# Mutations in a Minibinder against a Putative Archaeal Transposase

The target, a putative transposase from Archaea: MEYKSTRHAKYLCNYHFVWIPKYHRDVLIGDVAEYTKEVLKSIAEELGCEIIALEVMPDHIHLFVNCPPRYSPSYLANYFKGKSARLVLKKFPELRKHTEGKTLYQKLPCINSW

The starting binder, a minibinder of 73 residues: ELSLEEFLEKFKEIWKEYDRDSDDLMIMIIENPNGDIKVIIEYGGKTYIFRFKNQEESYAEKIAEELISIILQ

Here is the predicted structure of the unmutated complex.
């Protein structure tokens, strides 16, 4: 797959996110994994980001995106993790038994540097 | 990029040895348009930030070492 951010790549930032589900690694399987992929792709489109690579493994999520530099790392991380977790738990309520009815992923600290 | 693939391989090795489900781990690698790299690791409620300048040697080995140090704390 050819890299598409050619001569204008200097205006966009490449973000490589890796995060791990709280408590159990196996929740991101089957239909849950497929829906998580769909949600993350939808979120990227909403933010104007381009997904370069996306893997949803049972024990982690790997997301490589090209994003406008106006977004802070904390904003992007919270938006991708938080919104995807909320939507996944809404579609698969049975997962709340494994998360004590709260969040699929750990809350993120606030990062405002840069 | 070759350095990103190198990081993924080292991450998988580290994770196999330190299978800790009780804490979240988040790794962010940001490449600015000028090629500078910023790495943010969030673990155990703490945030660790590393910066690498454009054209620095592979940062993947350095980040793998830092990740091990962070997890073992």
């Amino acid at each position: 797959m050819e890299y598409k951010s050619t001569r204008h790549a200097k205006y966009l930032c490449n973000y490589h996110f890796v995060w791990i589900p709280k408590y159990h690694r196996d929740v991101l399987i089957g239909d849950v994994a497929e829906y998580t992929k769909e949600v993350l792709k939808s979120i990227a489109e909403e933010l104007g980001c381009e997904i370069i690579a996306l893997e949803v493994m049972p024990d982690h999520i790997h997301l490589f995106v090209n994003c406008p530099p106006r977004y802070s790392p904390s904003y992007l991380a919270n938006y991708f993790k938080g919104k995807s977790a909320r939507l996944v738990l809404k579609k698969f309520p049975e997962l709340r038994k494994h998360t004590e009815g709260k969040t699929l992923y750990q809350k993120l600290p606030c990062i405002n540097s840069w | 990029e070759l350095s990103l693939e190198e990081f993924l391989e080292k991450f998988k090795e580290i994770w196999k040895e330190y299978d800790r489900d009780s804490d979240d781990l988040m790794i962010m690698i940001i490449e600015n348009p000028n090629g500078d790299i910023k790495v943010i690791i969030e673990y155990g409620g703490k945030t660790y930030i590393f910066r690498f300048k454009n054209q620095e040697e592979s940062y993947a080995e350095k980040i793998a070492e830092e990740l091990i140090s962070i997890i073992l704390q």

All structures and all binding effects described here were computed; none was measured in the laboratory.

The site considered on the target centers on the strand from Cys13 to Trp19, with a neighboring strand that contributes Glu55, Met57, His60, His62 and Phe64. Helical residues, among them Pro73, Ala77 and Lys81, border it, as do loops carrying Ile20, Tyr23, His24 and Leu108. The surface is therefore mixed: greasy patches, several histidines and a few acids. For the starting binder, the modelling gave no placement on the target that could be trusted. Each round below introduced one or two mutations into the template, the best design so far.

## Round 1: L72R

Leu72 sits on the binder's second helix. Without a reliable pose for the starting design, its contacts, if any, were unknown. If L72R was introduced into the binder, binding to the target was predicted to improve, and the mutation entered the template. Arg72 made no lasting contact with the target in the new model, so the contacts do not explain the gain.

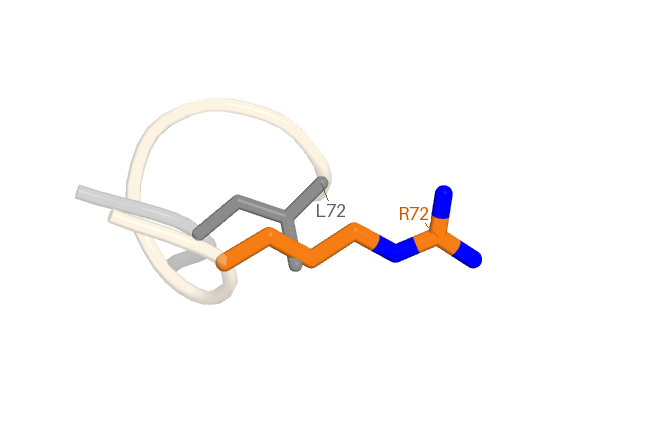
Close-up of L72R, with the old side chain in gray and the new one in orange; no target residue, which would be blue, is close enough to be drawn. Throughout, dashed lines are the polar contacts of just the one model drawn; only those that persist from model to model count as bonds in the text.

## Round 2: M28A/P33Q

Met28, on the binder's first strand, lay against the target's Phe17, Pro73 and Leu108. Pro33, in the loop that follows, touched the target's Lys10, Tyr11, Leu12 and Cys13. Predicted binding after M28A/P33Q was weaker, and the template stayed as it was. The model no longer settled on a dependable pose, so no new contacts can be described. Both mutations replaced a nonpolar side chain that had been in contact, and the smaller alanine probably offered less greasy surface, but the pair cannot be separated.

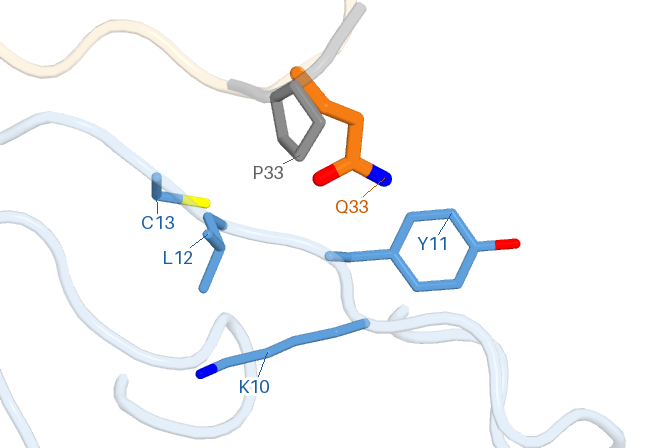
Close-up of P33Q, with the target's Lys10, Tyr11, Leu12 and Cys13.

## Round 3: N54A/E61T

Neither Asn54, in a binder loop, nor Glu61, on the second helix, held a steady contact with the target. Binding of the binder after N54A/E61T was predicted to be far better than that of the template, and both mutations were carried forward. The pose shifted. Thr61 now touched the target's His16 and hydrogen-bonded to it, while Ala54 remained without contact. Binder residues Met26 and Met28 gained the target's Ala77. A small polar threonine plausibly suits His16, although the share owed to each mutation is unknown.

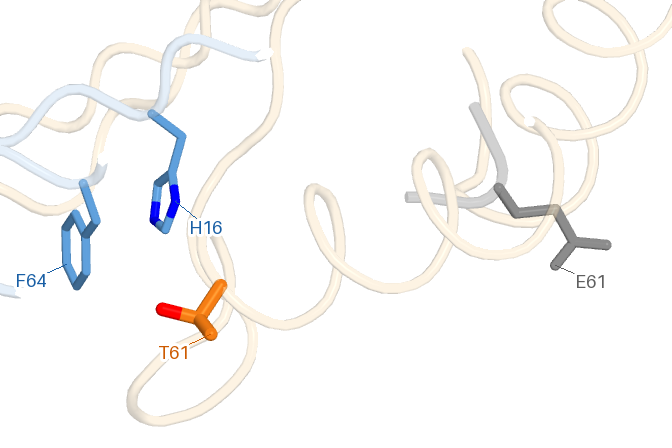
Close-up of E61T, with the old binder laid onto the new pose and the target's His16 and Phe64 drawn.

## Round 4: D21E/A60S

Asp21, in a binder loop, only brushed the target's Lys22, and Ala60, on the second helix, only grazed the target's His16. Binding of this binder to the target, given D21E/A60S, dropped sharply in the prediction, and the template was kept. The pose moved: Glu21 now skimmed the target's His24, Ser60 had no steady contact, and the binder's Thr61 lost its hydrogen bond to the target's His16. That loss may have contributed, but contacts this slight do not show which mutation was responsible.

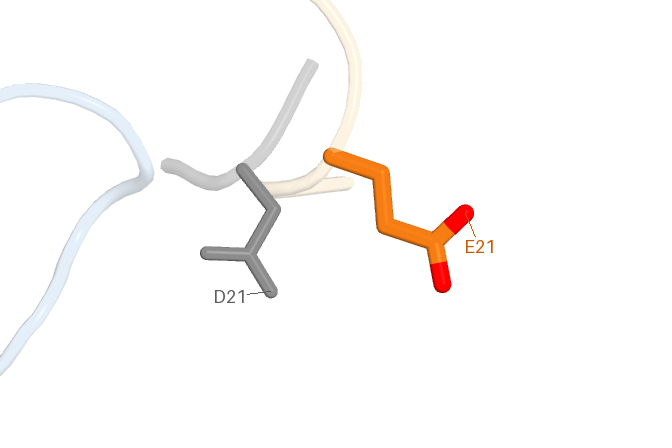
Close-up of D21E, with the old binder laid onto the new pose; no target residue is close enough to be drawn.

## Round 5: R20K/R72L

Arg20, in a binder loop, lay against the target's Ile20 and hydrogen-bonded to the backbone of the target's Pro21, though it also sat near the like-charged Arg25 of the target. Arg72, now in a reliable pose, formed a salt bridge with the target's Asp59 and covered the target's His60. Relative to the template, R20K/R72L seemed to disfavor complex formation strongly in the prediction, and neither mutation was kept. Lys20 merely skimmed the target's Tyr23, and Leu72 kept only His60. Losing the opposite charge facing Asp59 is a likely cause, with R20K a possible contributor.

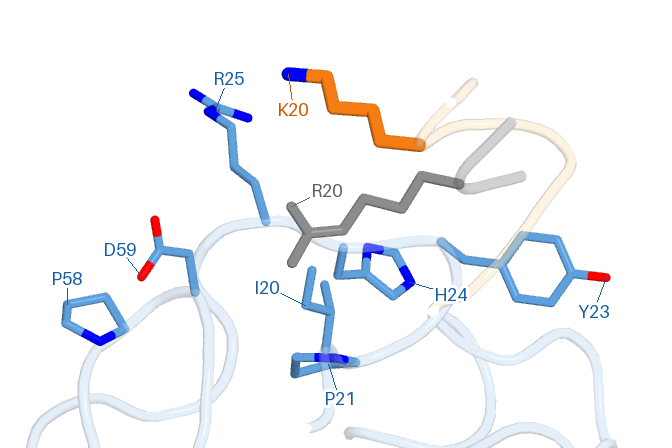
Close-up of R20K, with the target's Ile20, Pro21, Tyr23, His24, Arg25, Pro58 and Asp59.

## Round 6: N32Y

Asn32, at the end of the binder's first strand, had no steady contact with the target. Swapping in N32Y was predicted to leave an about equally good binder, and the template did not change. Tyr32 reached the target's Cys13, and a shift in the pose brought the binder's Trp15 against the target's His24. The larger aromatic ring evidently found something to touch, but the extra contact brought no predicted gain.

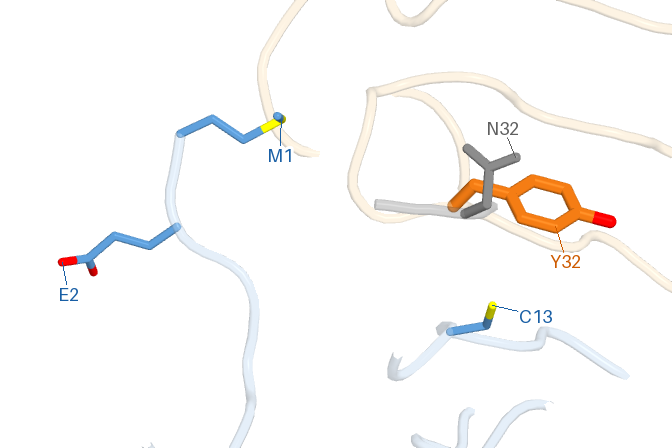
Close-up of N32Y, with the target's Met1, Glu2 and Cys13.

## Round 7: Y43M/E65R

Tyr43, on the binder's second strand, and Glu65, on its second helix, both lacked a steady contact with the target. If Y43M/E65R was introduced, binding was predicted to improve, and both mutations joined the template. Arg65 formed a salt bridge with the target's Glu55, while Met43 still touched nothing on the target. The binder's Trp15 and Tyr18 came to rest on the target's His24, and its Arg20 on the target's Tyr23. The new pairing of opposite charges probably helped, though Y43M was not tested apart from it.

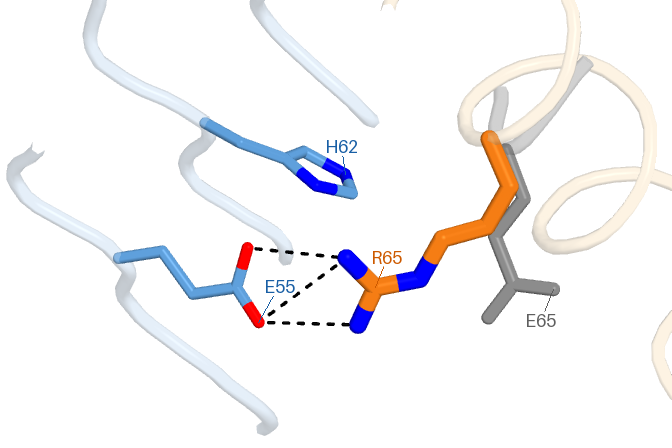
Close-up of E65R, with the target's Glu55 and His62.

## Round 8: F7L/A60S

Phe7, on the binder's first helix, did not touch the target steadily, and Ala60 again only grazed the target's His16. Predicted binding after F7L/A60S was much weaker, so the template stood. Leu7 and Ser60 both lacked steady contacts. In the shifted pose the binder's Lys12 gained the target's His60, but Tyr18 lost the target's Ile20 and His24, and Arg20 lost its Tyr23. These losses fit the result without showing which mutation set them off.

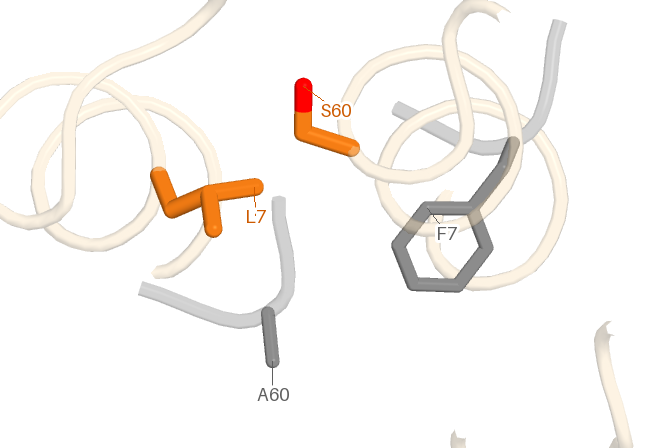
Close-up of A60S and F7L, with the old binder laid onto the new pose; no target residue is close enough to be drawn.

## Round 9: D21E/A60S

The pair from round 4 was tried again on the newer template, where Asp21 skimmed the target's Tyr23 and Ala60 grazed the target's His16. Binding of the binder after D21E/A60S was predicted to be far worse than that of the template, which was retained. Glu21 and Ser60 had no steady contacts, and the binder's Tyr18 and Arg20 again lost their places on the target's Ile20, His24 and Tyr23. Glutamate is longer than aspartate and may have disturbed this loop, but the pair leaves that open.

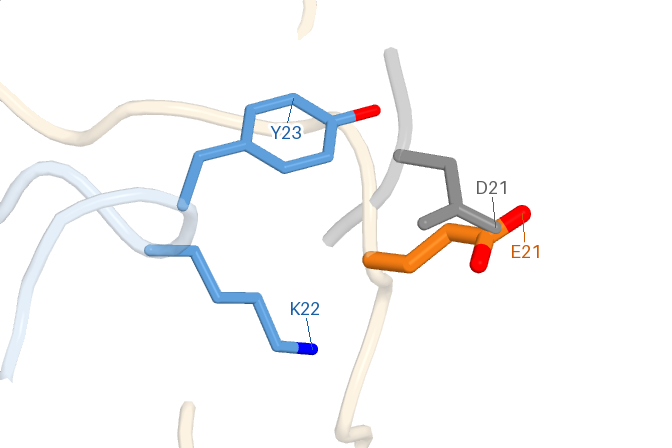
Close-up of D21E, with the target's Lys22 and Tyr23.

## Round 10: I71L/R72N

Ile71, on the binder's second helix, lightly touched the target's Val18 and His24. Its neighbor Arg72 held the salt bridge with the target's Asp59 and lay on the target's His60. Binding of this binder, given I71L/R72N, fell sharply in the prediction, and the template was unchanged. Leu71 kept only a faint touch on Val18, and Asn72 only a faint one on Asp59 and His60. Asparagine carries no charge to pair with Asp59, which probably accounts for part of the drop.

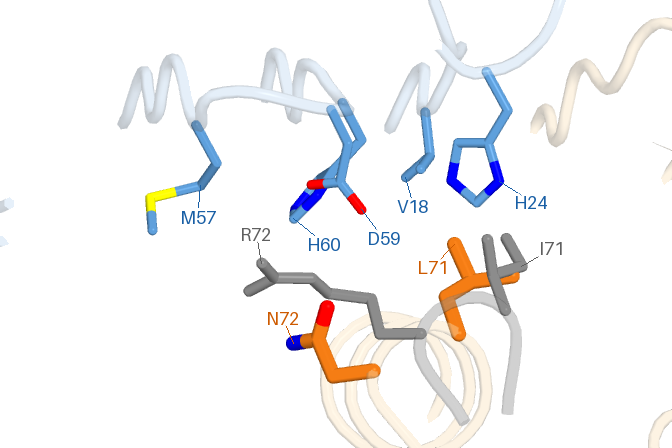
Close-up of R72N and I71L, with the target's Val18, His24, Met57, Asp59 and His60.

## Round 11: L25Y/A64F

Leu25, on the binder's first strand, lay against the target's Ile20, and Ala64, on the second helix, against the target's His16. Relative to the template, L25Y/A64F seemed to disfavor the modelled complex strongly, and it was not adopted. Yet both new side chains touched more: Tyr25 reached the target's Val18, Trp19 and Ile20, and Phe64 its His16, Val18 and His62. The pose shifted, and the binder's Trp15, Tyr18 and Arg20 lost contacts. Two bulky rings may have been too large to fit without displacing their surroundings.

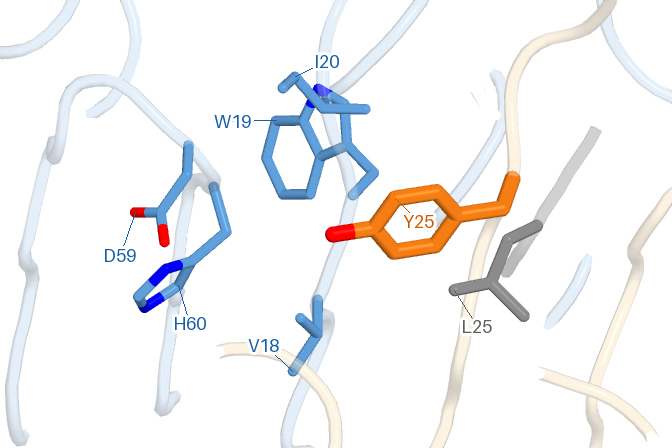
Close-up of L25Y, with the target's Val18, Trp19, Ile20, Asp59 and His60.

## Round 12: E56P

Glu56, in a binder loop, had no steady contact with the target. Swapping in E56P was predicted to leave the binder about as good as before, and the template remained in place. Pro56 touched nothing on the target either. Elsewhere the binder's Trp15 and Tyr18 lost the target's His24, while Pro33 gained the target's Leu12. A position away from the interface would be expected to matter little, which agrees with the level result.

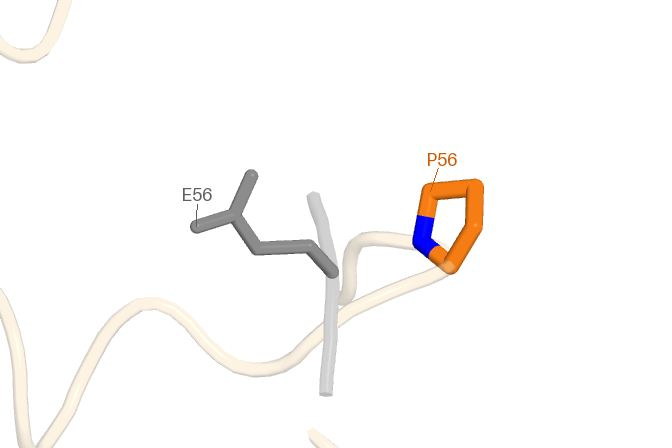
Close-up of E56P, with the old binder laid onto the new pose; no target residue is close enough to be drawn.

## Round 13: A64T/R72N

Ala64 rested on the target's His16, and Arg72 held the target's Asp59 and His60. If A64T/R72N was introduced, binding was predicted to weaken, and the template was not replaced. Thr64 touched the target's His62 as well as His16, but Asn72 was left with only faint contact to Asp59 and His60. As in round 10, the lost salt bridge is the likelier reason, though A64T cannot be cleared.

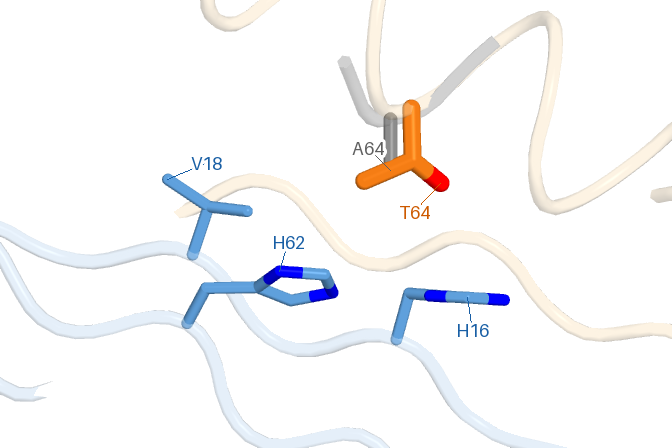
Close-up of A64T, with the target's His16, Val18 and His62.

## Round 14: L25K/E31T

Leu25 covered the target's Ile20, while Glu31, on the same binder strand, paired backbone to backbone with the target's Asn14. Predicted binding after L25K/E31T was far weaker, and the template held. Lys25 still touched Ile20 and gained a backbone pairing with it, and Thr31 kept the pairing with Asn14. A charged lysine is a poor match for a greasy isoleucine, which may explain the drop, but E31T was present too.

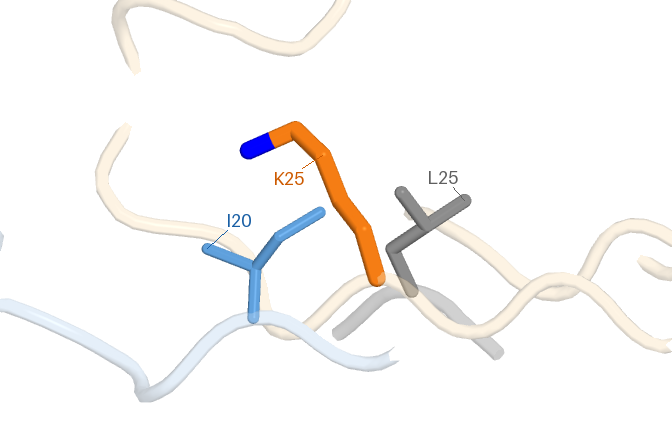
Close-up of L25K, with the target's Ile20.

## Round 15: I29L/R65K

Ile29, on the binder's first strand, lay on the target's His16 and paired with its backbone. Arg65 held the salt bridge with the target's Glu55. Binding of the binder after I29L/R65K was predicted to be worse than that of the template, which was kept. Leu29 preserved both contacts, whereas Lys65, although still positive, had no steady contact. The lost salt bridge is the clearest difference at the mutated positions and a probable cause.

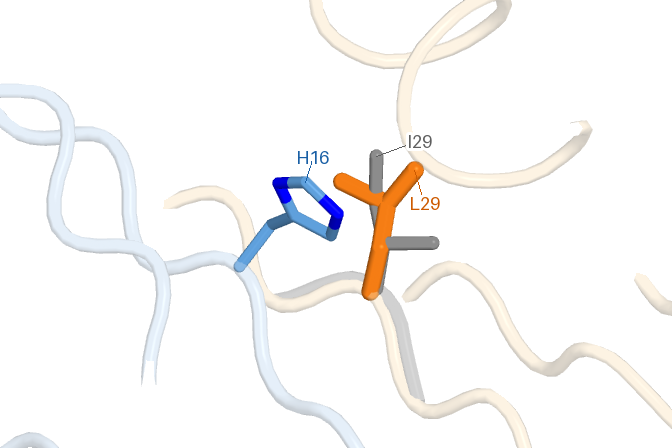
Close-up of I29L, with the target's His16.

## Round 16: L25F/A64H

Leu25 and Ala64 again began on the target's Ile20 and His16. Binding of this binder, given L25F/A64H, dropped steeply in the prediction, and the template was left alone. Phe25 stayed on Ile20, but His64 lost its steady contact, and in the shifted pose the binder's Tyr18 and Arg20 gave up theirs. Both replacements were larger than the originals, so crowding is again a reasonable suspicion.

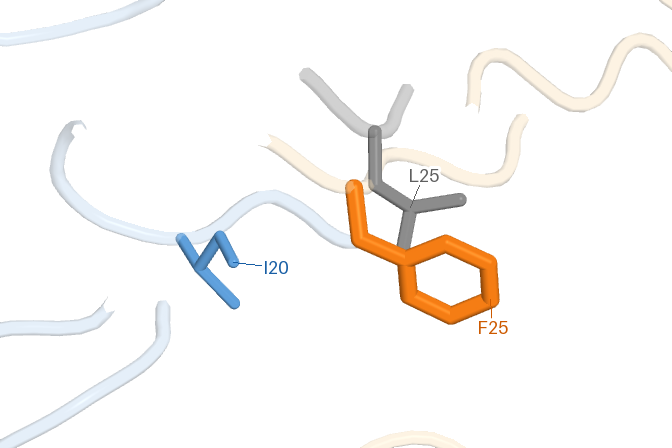
Close-up of L25F, with the target's Ile20.

## Round 17: I27E/M28A

Ile27, on the binder's first strand, lay on the target's Val18 and paired with its backbone. Met28 covered the target's Phe17, Pro73 and Ala77. Relative to the template, I27E/M28A seemed strongly unfavorable to the predicted complex, and it was not carried forward. Glu27 kept both contacts with Val18, but Ala28 kept only Phe17. An acid against a valine and a shortened side chain over a greasy patch could each have cost binding.

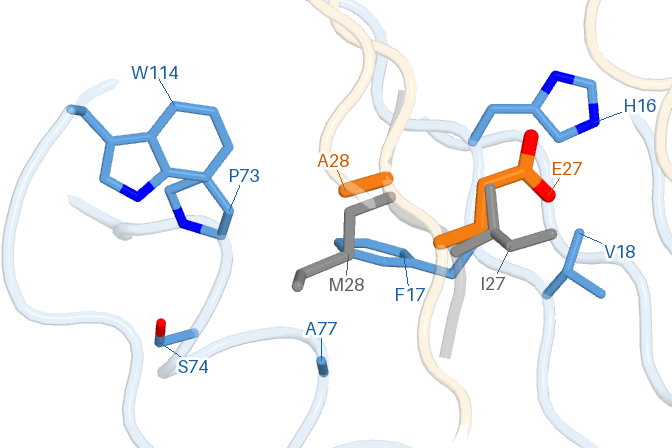
Close-up of M28A and I27E, with the target's His16, Phe17, Val18, Pro73, Ser74, Ala77 and Trp114.

## Round 18: A60S

Here A60S, part of three earlier pairs, was tried alone; Ala60 grazed the target's His16. Swapping in A60S was predicted to leave an about equally good binder, and the template stayed. Ser60 hydrogen-bonded to His16, as its hydroxyl allows, without a predicted benefit. On this template, then, the drops in rounds 8 and 9 more likely came from F7L and D21E, or from the combinations.

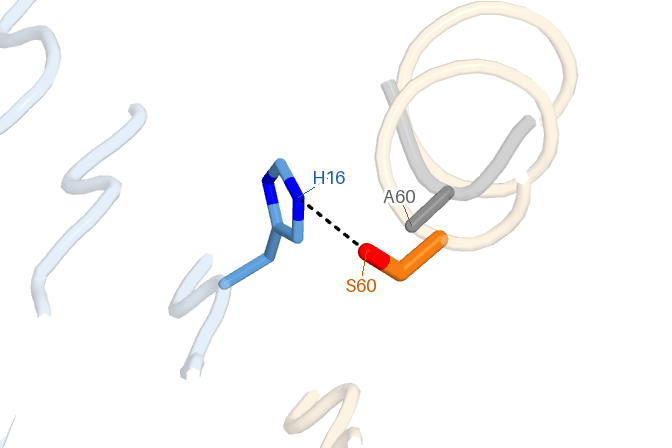
Close-up of A60S, with the target's His16.

## Round 19: D21N

Asp21 skimmed the target's Tyr23. If D21N was introduced, binding was predicted to stay about the same, and the template was not updated. Asn21 made the same light contact. Asparagine is nearly the size of aspartate but uncharged, so the charge seems to matter little here.

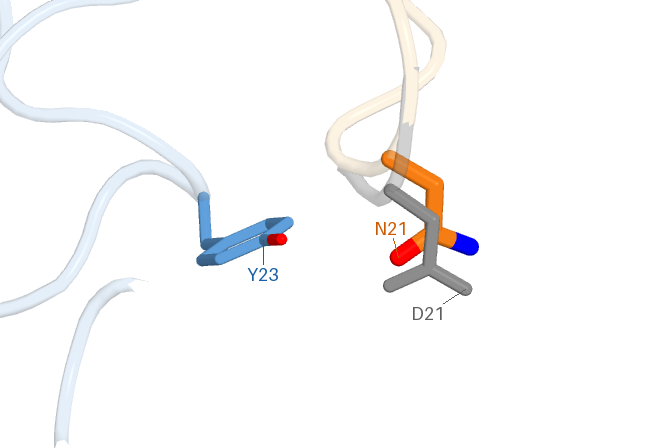
Close-up of D21N, with the target's Tyr23.

## The Resulting Binder

The best design overall was the template set in round 7, which carries L72R, N54A, E61T, Y43M and E65R. It was predicted to bind far better than the starting binder, in a pose the modelling supported with confidence.

The final binder: ELSLEEFLEKFKEIWKEYDRDSDDLMIMIIENPNGDIKVIIEMGGKTYIFRFKAQEESYATKIARELISIIRQ

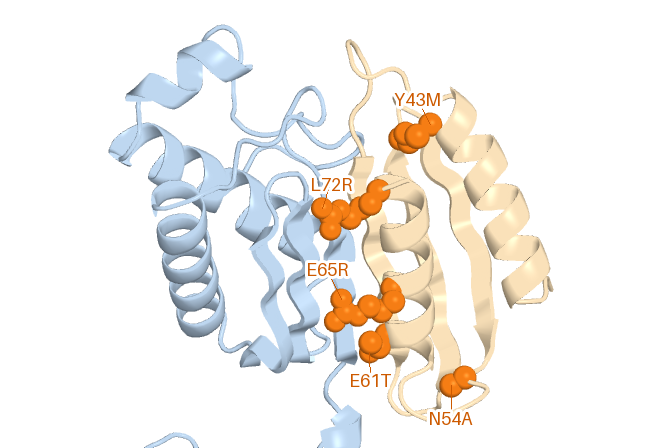
The whole final complex, with the target in pale blue, the binder in pale orange and the side chains that differ from the start shown as orange spheres.

## What This Target Wants from a Binder

The predictions favor a binder strand laid along the target's own, with Ile27, Ile29 and Glu31 pairing backbone to backbone with the target's Val18, His16 and Asn14. Its side chains should be mostly nonpolar. Leucine is favored at position 25, facing the target's Ile20: tyrosine, lysine and phenylalanine all fared far worse, though always with a second mutation. Methionine is favored at 28, over the target's Phe17, Pro73 and Ala77; alanine lost ground in both pairs that contained it.

On the second helix, the predictions favor arginine at two positions. Arg72 faces the target's Asp59, and every pair that replaced it with leucine or asparagine scored lower. Arg65 faces the target's Glu55, and even lysine, tested alongside I29L, lost that contact. Near the target's His16, threonine at 61 and a small residue at 64 look best, since phenylalanine, threonine and histidine at 64 all came in losing pairs. Position 60 accepted either alanine or serine.

In the loop, position 21 accepted aspartate or asparagine. Glutamate there is best avoided, with the reservation that it was only tested beside A60S. Positions 32 and 56 tolerated the single changes tried. More contact alone was no guide: Tyr25 and Phe64 touched more of the target, yet the predicted binding fell. What the predictions favor is a close fit, greasy against greasy, with arginines set opposite the target's acids.